Student: Which surface does the binder cover? The target is a glycosyltransferase family 4 protein from Alphaproteobacteria, possibly just one domain of it.

Target: MSGLNLVVLRDPVPVWDAAAPAPPGPRLDFELIRERISGQYVSSASLKSPLARRLAGGNSAMAAAFATFEVRAQAANVFTTGEEIAFRLLPLLNASSWKGRLFSVIHSSHSFKWRQAARLLGTAKVGTYFTVSTQQRDVLVQKAGLPADKVVFIHHSVDADFYDPSKAPAASGEGYVFACGLENRDYATLTAAAAQVPWPVRVQAYGFFPQADARDEGLPANLEINRTRLSHDDLRARYAGARFVVVPLHAVPYAAGATGILEAMAMGKAVIATQSSGLADYIAPDTILKVPAGDPARLADAMGALWRDPAACEEMGRANREWVLRHASIERYTAAIADRILAD

Starting 89-residue minibinder: GLSPEEEEKIHKQILALIRELFKNDPENGEEALEMHEEAWEMKQEGYSKDDLAFAKFRVIDHSFANLKDNPEAERIFKKLTELLHKLFP

Computed backbone of the complex, before any changes:
């Protein structure tokens, strides 16, 4: 197979500028993949045809797919970072004479629309779809009917060289309970649990959902919600200052919240997580304390058990970091994907 | 290639399939018809093969986004896609 390896992103990112110094913060998995496959970036900004840009209508995933299609003759292997690009690109490639192979990480296997797309598109020009949970892989194979040898589970990853407790300032004071992240978070349950305990609870919730100052009224005095963006270094320091971390989730059949669990584990923290079938590959260790979804009293009890037992927090935290280093490192993740792309 | 007469026949079949697919969703149906008519007009005006592929894909993407969860809708969508690829190769 002669031709280039492409890494397709919705939007350009700072790593696009190869002359720039290494970015501060955790390494980017798609850049490590690009390096390993000697790949070249394509993004929505790469789209050359003004008419194609108008037809994409401000949809960056569609523009990235169109940009990739424009250069398909030069491409032997195409890796897209998500199904939103892959499922727009693959129908164009299927209708063409292109002979290469498409690779993608698939994040949203739980919806009927996603499964319907995967089934209807087939896999004739697909090298591998990667899932970050065994449940997602099973849905693609069993419900969408994809060949099992084209769907590969890998653990999602964290940069444990960046998220390393030795790289954060020394913690001071009594600590706090920490929660962060936005996707599928059940902060209503955490708020209700915080009202039942006396120790400080801090939430980092910058971004996705609307911020409403009026909605902050009636919060327990021990609960602090930060809605402004933290630097990566400041987030690492917040993890380091925590007694333990809570990842409060709505129960869903997909791996929402895995990144937050892995960051806390890499920082050597004990973790309380919501029991969720979609997270089975991430909360299976006994070192993750699990609570039922939507149950503030059980969450408060779990917080109390850890708050009153610093030795347990330390032991669980050490085991959690060891697990990440063995199973969920960014090096393992990026190598596994790159090896599949480079295999004939 | 197709003759102009064969293309006109396929064009009318596509319109009929869009109307059937969206019989219970007229706003989205009208949008799909407008997208297809634009692709058809671009073909008559001699736009490039890649631009026509992108215009055709808009019809497919819109129709898929609104596709009902039943085998009859999927059958109609598959036929619609087949004809779109035939008209805009």
């Amino acid at each position: 197979m002669s031709g280039l390896n492409l890494v397709v992103l919705r939007d350009p990112v700072p790593v696009w500028d190869a002359a720039a110094p290494a970015p501060p913060g955790p390494r980017l998995d798609f850049e490590l993949i690009r390096e390993r496959i000697s790949g070249q970036y394509v993004s929505s900004a790469s789209l050359k045809s003004p008419l194609a840009r108008r037809l994409a209508g401000g949809n960056s995933a569609m523009a990235a797919a169109f940009a990739t299609f424009e250069v398909r003759a030069q491409a032997a292997n195409v890796f897209t970072t998500g199904e939103e690009i892959a499922f727009r690109l693959l129908p164009l490639l299927n209708a063409s004479s292109w002979k290469g192979r498409l690779f993608s990480v698939i994040h949203s296997s739980h919806s009927f629309k996603w499964r319907q797309a995967a089934r209807l598109l087939g896999t004739a020009k697909v090298g591998t779809y990667f899932t970050v949970s065994t449940q997602q892989r099973d849905v693609l194979v069993q419900k969408a009917g994809l060949p099992a040898d084209k769907v590969v589970f890998i653990h999602h990853s964290v940069d444990a060289d960046f998220y390393d407790p030795s790289k954060a300032p020394a913690a001071s004071g009594e600590g706090y309970v920490f929660a962060c992240g936005l996707e599928n978070r059940d902060y209503a349950t955490l708020t209700a649990a915080a009202a039942q305990v006396p120790w400080p609870v801090r939430v980092q919730a910058y971004g996705f959902f609307p911020q409403a100052d009026a909605r902050d009224e009636g919060l327990p005095a021990n609960l602090e919600i930060n809605r402004t963006r933290l630097s990566h270094d400041d987030l690492r320091a917040r993890y380091a200052g925590a007694r333990f971390v809570v990842v409060p989730l709505h129960a869903v059949p997909y791996a929402a919240g895995a990144t937050g669990i892995l960051e806390a584990m890499a920082m050597g923290k004990a973790v309380i997580a919501t029991q969720s079938s979609g997270l089975a590959d991430y909360i299976a260790p006994d070192t993750i304390l699990k609570v039922p979804a939507g149950d503030p009293a059980r969450l408060a009890d779990a917080m109390g058990a850890l708050w009153r037992d610093p030795a347990a927090c330390e032991e669980m935290g050490r085991a959690n970091r060891e697990w990440v280093l063995r199973h969920a490192s960014i090096e393992r993740y990026t190598a596994a994907i790159a090896d599949r792309i480079l295999a004939d | 290639g197709l003759s102009p007469e064969e293309e006109e026949k396929i064009h009318k079949q596509i319109l009929a399939l869009i109307r059937e697919l969206f019989k219970n969703d007229p706003e989205n149906g009208e949008e799909a018809l407008e997208m297809h008519e634009e692709a058809w007009e671009m073909k008559q005006e001699g736009y490039s093969k890649d631009d026509l592929a992108f215009a055709k894909f808009r019809v497919i993407d819109h129709s898929f986004a609104n596709l009902k969860d039943n085998p009859e809708a999927e059958r109609i969508f598959k036929k619609l896609t087949e004809l779109l690829h035939k008209l805009f190769p």

Tutor: A mostly helical surface, where the target's L51, L55, F66, F69, L92 and L120 offer nonpolar patches among charged residues such as R54, R72, R88 and K113. Every structure and outcome here is a computer prediction, with no laboratory measurement behind it.

Student: The starting design is our first parent. Its A65, in helix 3, only grazes the target's K113. Does A65→Q improve predicted binding?

Tutor: No, it is on a par, so the parent stays. Glutamine brushes the target's R88, K113 and W114, probably too lightly to matter. The binder's D51 also loses its hydrogen bond to the target's S49, at no evident cost.

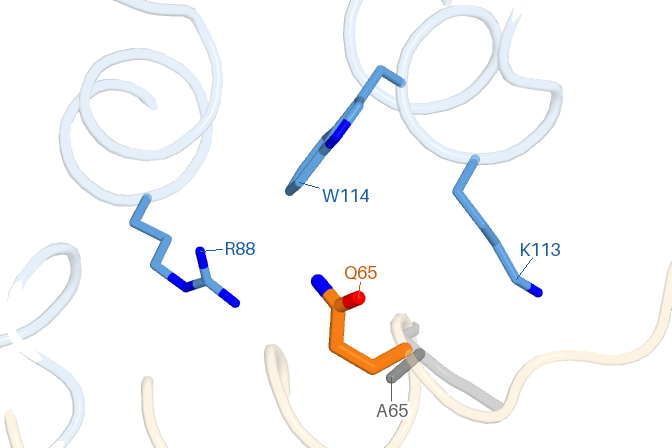
A65→Q beside the target's R88, K113 and W114, with the old side chain gray, the new one orange and target residues blue. Only one of the repeated predictions is pictured each time, with dashes for its possible hydrogen bonds; the description keeps to bonds found in a majority of the models.

Student: Besides that bond, the binder's D51 rests against the target's L51. If I introduce D51→S, does modelled binding go down?

Tutor: Yes, sharply, and the swap is discarded. No reliable bound arrangement emerges. Since the S49 bond seemed dispensable, aspartate's charge or greater reach may be what counts.

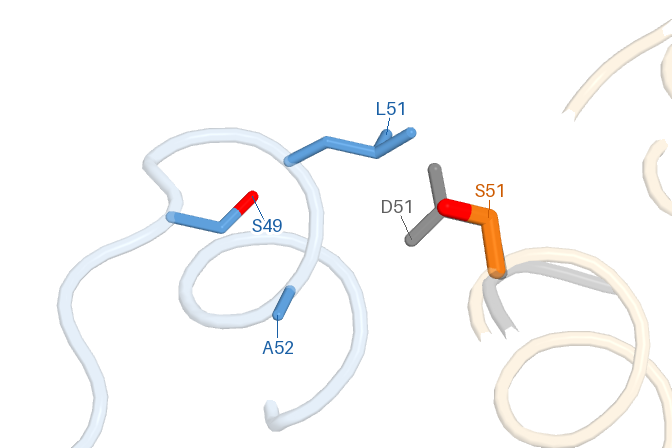
D51→S near the target's S49, L51 and A52.

Student: The binder's D50 forms a salt bridge with the target's R72. Its F64 lies against K113, Q116, A117 and L120, with a backbone hydrogen bond to K113, and its E74 bonds to Q116 and pairs with R119. What happens to predicted affinity with D50→H, F64→I and E74→F?

Tutor: It falls a long way, so the parent stands. H50 meets the target's F69 and E70, F74 meets Q116, R119 and L120, and I64 keeps only A117. Losing the salt bridges or the ring at 64 could be responsible, but this trial cannot separate them.

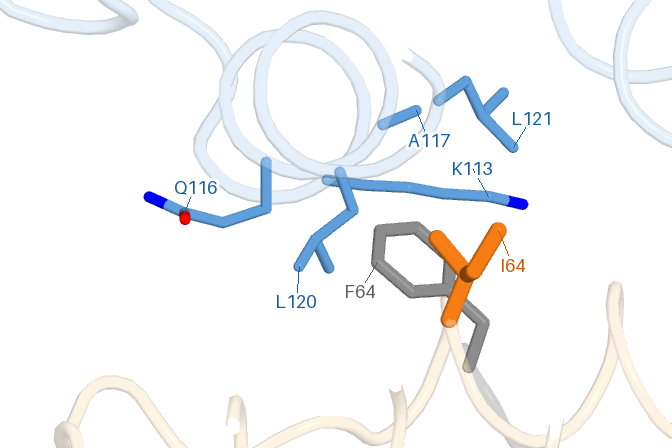
F64→I among the target's K113, Q116, A117 and L120.

Student: The next trial combines D50→W, F54→I and K56→Y. The binder's F54 nestles among the target's A52, F66, F69, E70 and L92, while K56 skims A95. Is the target expected to be held more firmly?

Tutor: No, less firmly, and none is kept. W50 lies against the target's F69, R72 and S96 without the salt bridge, and Y56 still only skims A95. I54 reaches just A52, L55 and F66, so it may underfill the pocket, though the blame could be shared.

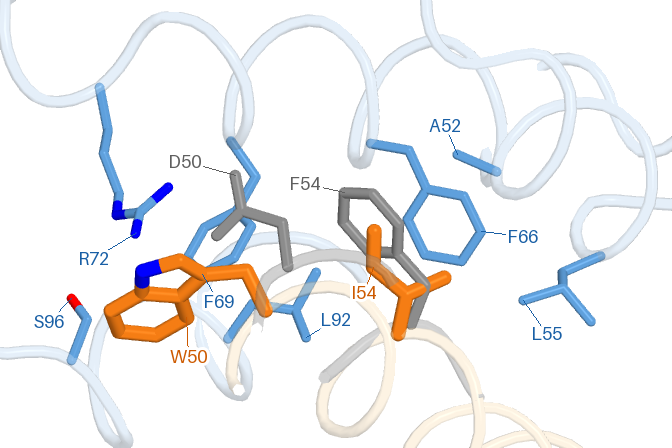
F54→I and D50→W near the target's F66, F69, R72 and L92.

Student: The binder's K49, in helix 3, has no lasting contact with the target. Does K49→R improve computed binding?

Tutor: Yes, and this becomes the parent. Arginine makes no lasting contact either. The binder's D50 gains the target's F69, while M42 loosens from L51 and D61 loses its salt bridge to R88. These shifts don't explain the gain.

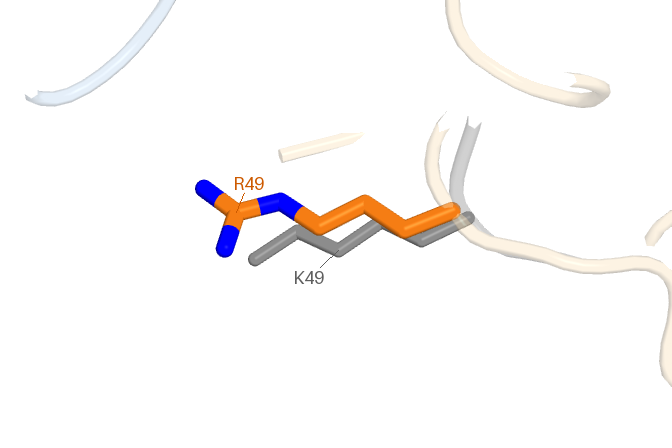
K49→R, with no target residue close enough to draw.

Student: The binder's D51 leans on the target's L51, F54 fills its pocket, and D69, in a loop, touches the target's F112. With D51→F, F54→W and D69→V, does predicted binding go down?

Tutor: Yes, steeply, so we keep the parent. The binder has no dependable placement. Tryptophan may overfill the pocket, or removing the aspartate at 51 may hurt again, but neither is isolated.

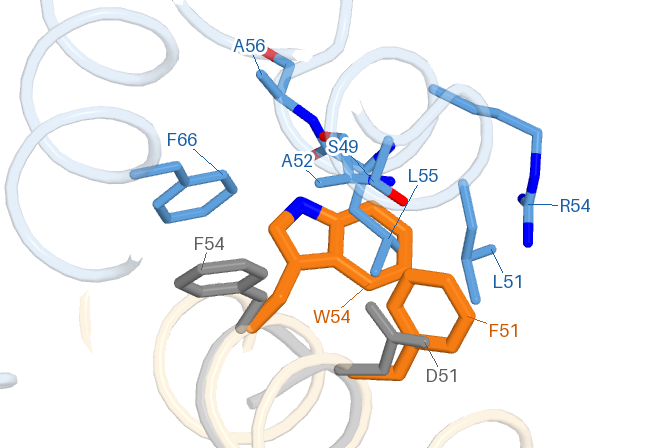
F54→W and D51→F laid onto the parent's pose, near the target's L51, A52, L55 and F66.

Student: What happens to modelled affinity with E74→H, replacing the helix 4 glutamate that engages the target's Q116 and R119?

Tutor: It falls heavily, and the swap is dropped. Histidine lies against the target's F112, K113 and Q116, while the binder's F64 shifts from Q116 and L120 toward W114. A small polar ring perhaps cannot repay the lost hydrogen bond and salt bridge.

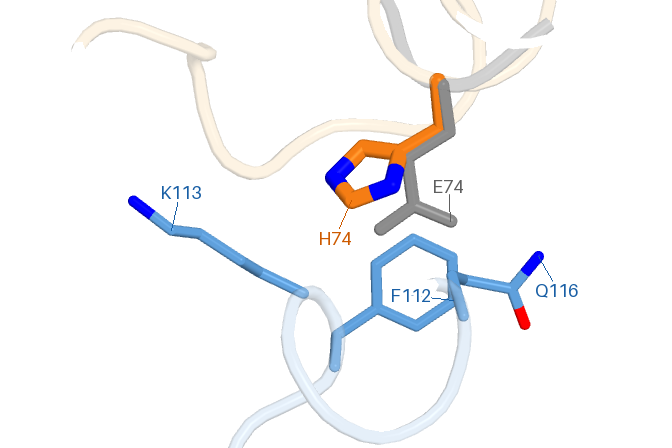
E74→H by the target's F112, K113 and Q116, with the old binder laid onto the new pose.

Student: The binder's M42 just brushes the target's L51, while F64 and the loop residue L67 both make backbone hydrogen bonds to K113. Do M42→Q, F64→Y and L67→S give a firmer predicted hold?

Tutor: No, a far weaker one, with no credible docking, so the parent remains. Tyrosine's hydroxyl might fit poorly where F64 packs, although the other swaps could contribute.

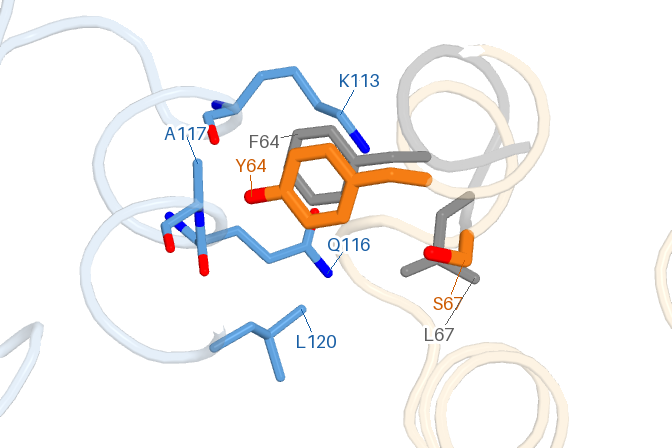
F64→Y and L67→S laid onto the parent's pose, near the target's K113, Q116, A117 and L120.

Student: The binder's E38, in helix 2, pairs with the target's R54. Its R58 rests on L55, close to that same positive R54. Do E38→Y, R58→V and F64→T improve expected binding?

Tutor: No, it declines greatly, and all are discarded. The complex has no trustworthy arrangement. Any relief of charge repulsion is presumably outweighed by losing the salt bridge, the ring at 64, or both.

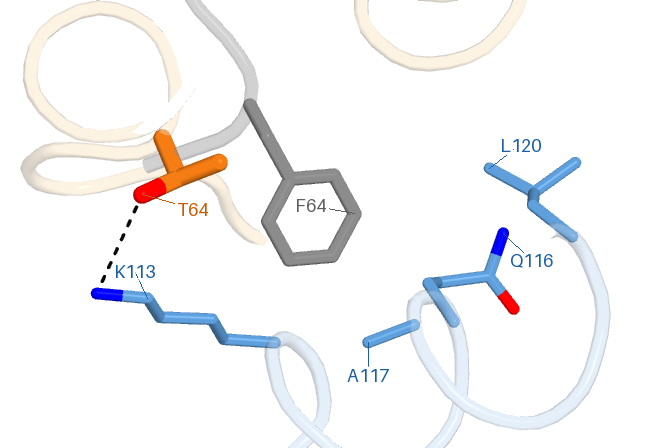
F64→T near the target's K113, Q116, A117 and L120.

Student: If I introduce E74→F alone, giving up the links to the target's Q116 and R119, does predicted binding go down?

Tutor: No, it goes up, giving a new parent. F74 packs against the target's F112, K113 and Q116. The binder's D69 gains a hydrogen bond to F112's backbone, and D61 regains its salt bridge to R88. Histidine reached the same patch, so a larger, nonpolar ring seems to be what helps. That also points suspicion at the other swaps in trial 3.

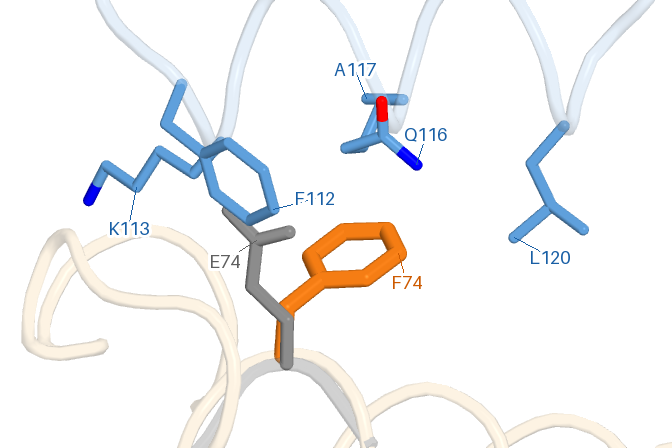
E74→F near the target's F112, K113 and Q116, with the old binder laid onto the new pose.

Student: What happens to computed affinity when F74→Y adds a hydroxyl to that ring?

Tutor: It falls, so phenylalanine stays. Tyrosine keeps the target's F112 and Q116 and bonds to Q116's backbone, but loses K113. The new bond probably doesn't make up for poorer packing.

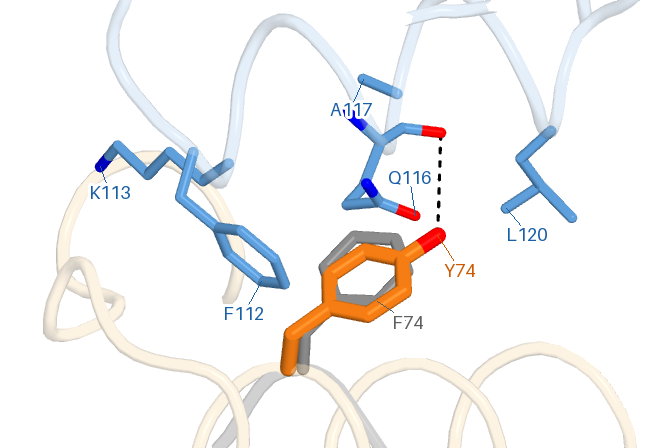
F74→Y beside the target's F112, K113 and Q116.

Student: The binder's F64 now sits against the target's K113, W114 and A117. Does F64→L leave the target more firmly bound in the prediction?

Tutor: No, much less firmly, and it is rejected. Leucine retains only A117, and the binder's 64, 67 and 69 lose their hydrogen bonds involving K113 and F112. This lone swap suggests the ring seats the neighboring loop too, which fits the earlier trials with isoleucine, tyrosine and threonine here.

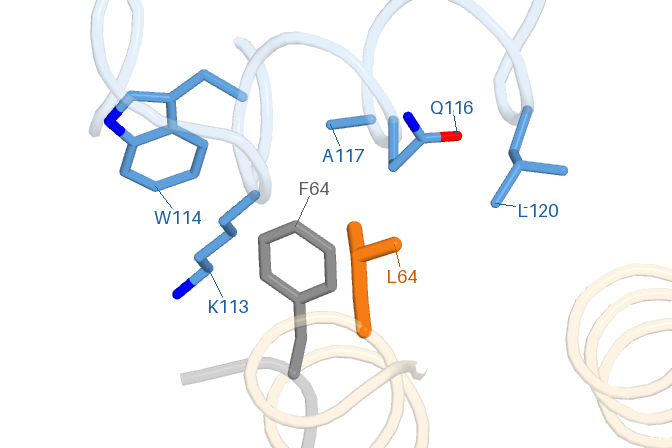
F64→L among the target's K113, W114 and A117.

Student: In helix 3, the binder's D51 touches the target's L51, A53 hardly reaches L92, and F57 lies on F66, R88 and P91. Do D51→E, A53→L and F57→M improve modelled binding?

Tutor: Yes, and all three enter the parent. E51 keeps its charge and its contact, L53 reaches the target's F69 and A95, and M57 adds L92 to the old ring's partners. A longer side chain at 53 and a flexible one at 57 plausibly fill the nonpolar surface better, but no swap can be credited alone.

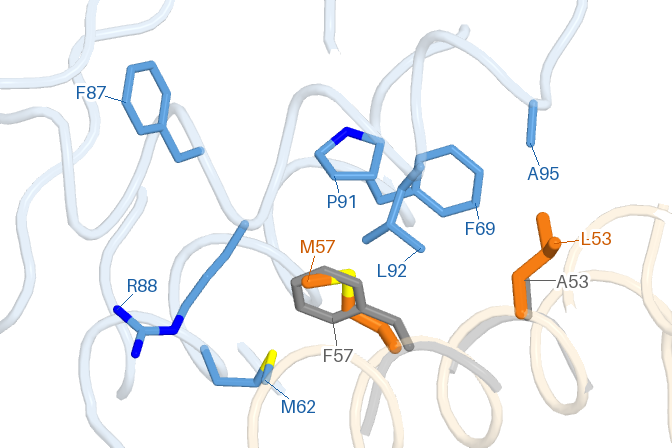
F57→M and A53→L near the target's F69, R88, P91, L92 and A95.

Student: The binder's K78, in helix 4, leans on the target's L120. With K78→R, does expected binding go down?

Tutor: No, it holds steady, and lysine stays. Arginine makes the same contact, probably because either long side chain can lie along a leucine.

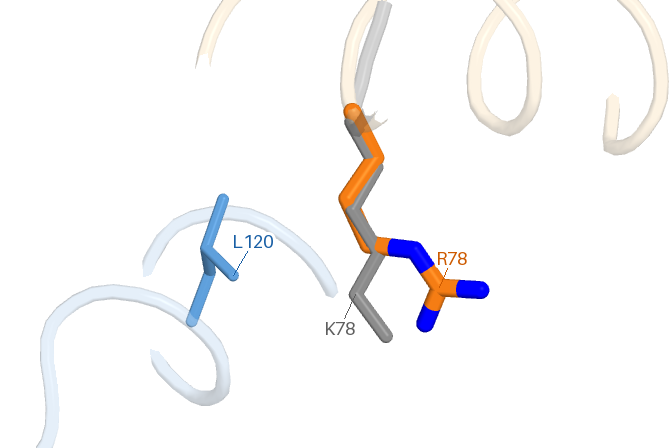
K78→R beside the target's L120.

Student: The binder's L67 both packs against the target's K113 and bonds to it through the backbone. What happens to predicted affinity with L67→E?

Tutor: It is about the same, so the parent is unchanged. Glutamate preserves both interactions, although the binder's D69 loses touch with F112. A backbone bond needs no particular side chain, which may explain the tolerance.

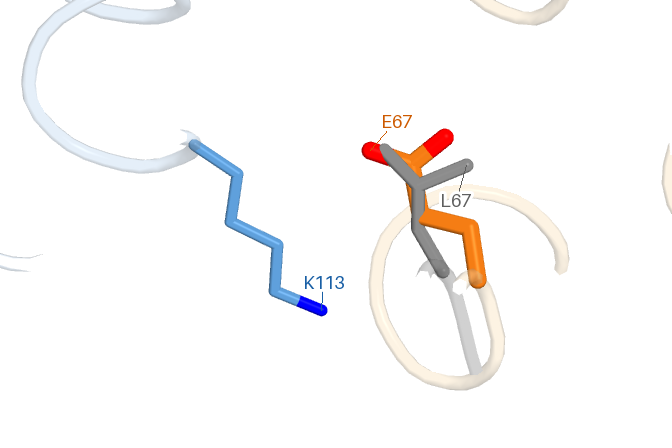
L67→E beside the target's K113.

Student: The binder's F74 currently touches the target's F112, K113, Q116 and A117. Does F74→K give a firmer computed hold?

Tutor: No, a far weaker one, and it is set aside. No convincing bound position appears. Lysine removes the ring and brings positive charge near the target's K113 and R119, and both probably hurt.

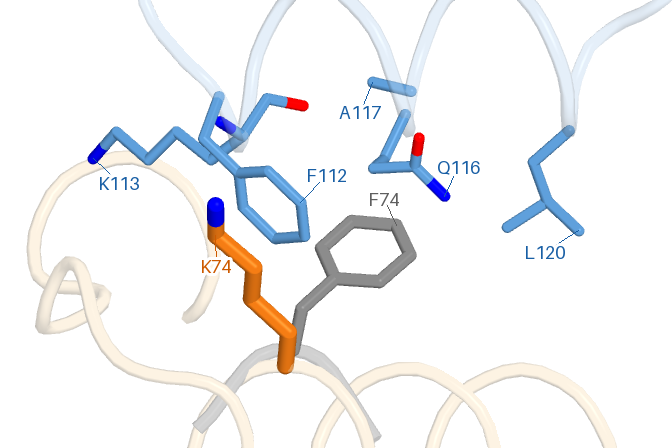
F74→K laid onto the parent's pose, near the target's F112, K113, Q116 and A117.

Student: The binder's R58 still rests on the target's L55, near the like charge of R54. Does R58→S improve predicted binding?

Tutor: No, it is on a par, so arginine remains. Serine hydrogen-bonds to L55's backbone. That bond and reduced repulsion may just offset the lost packing.

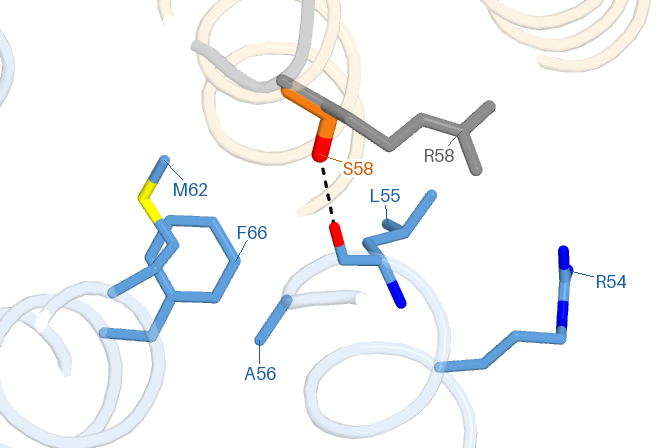
R58→S near the target's R54 and L55.

Student: Which design comes out best overall?

Tutor: The one from trial 13, carrying K49→R, D51→E, A53→L, F57→M and E74→F. It is predicted to bind far better than the start, with a confidently modelled interface in which R49 now bonds to the backbone of the target's A95.

Its sequence: GLSPEEEEKIHKQILALIRELFKNDPENGEEALEMHEEAWEMKQEGYSRDELLFAKMRVIDHSFANLKDNPEAFRIFKKLTELLHKLFP

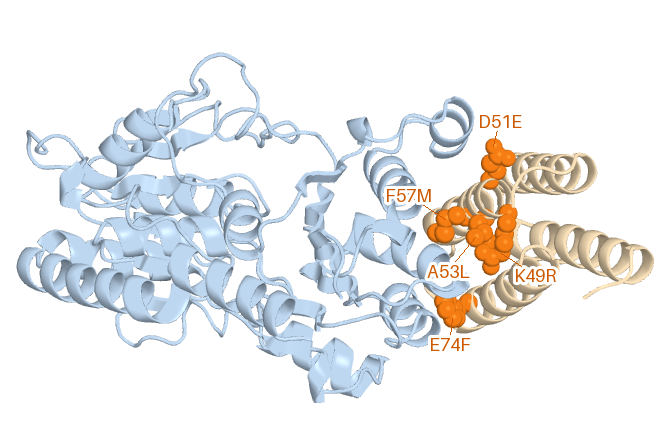
The final complex, with the target pale blue, the binder pale orange and side chains that differ from the start as orange spheres.

Student: So what does this target want from a binder?

Tutor: The predictions favor phenylalanine at binder positions 64 and 74, against the target's stretch from F112 to A117, with the loop between them hydrogen-bonded to F112 and K113. Along helix 3, they favor arginine at 49 and nonpolar F54, L53 and M57 over the target's F66, F69, P91 and L92, though those three were only changed in groups.

Around that core, the best design keeps an acid at 51, and its E38, D50 and D61 pair with the target's R54, R72 and R88. Binder positions 58, 65, 67 and 78 tolerate the single swaps tried. The predictions argue against serine at 51, replacing the ring at 64 even with leucine, and histidine, tyrosine or lysine at 74.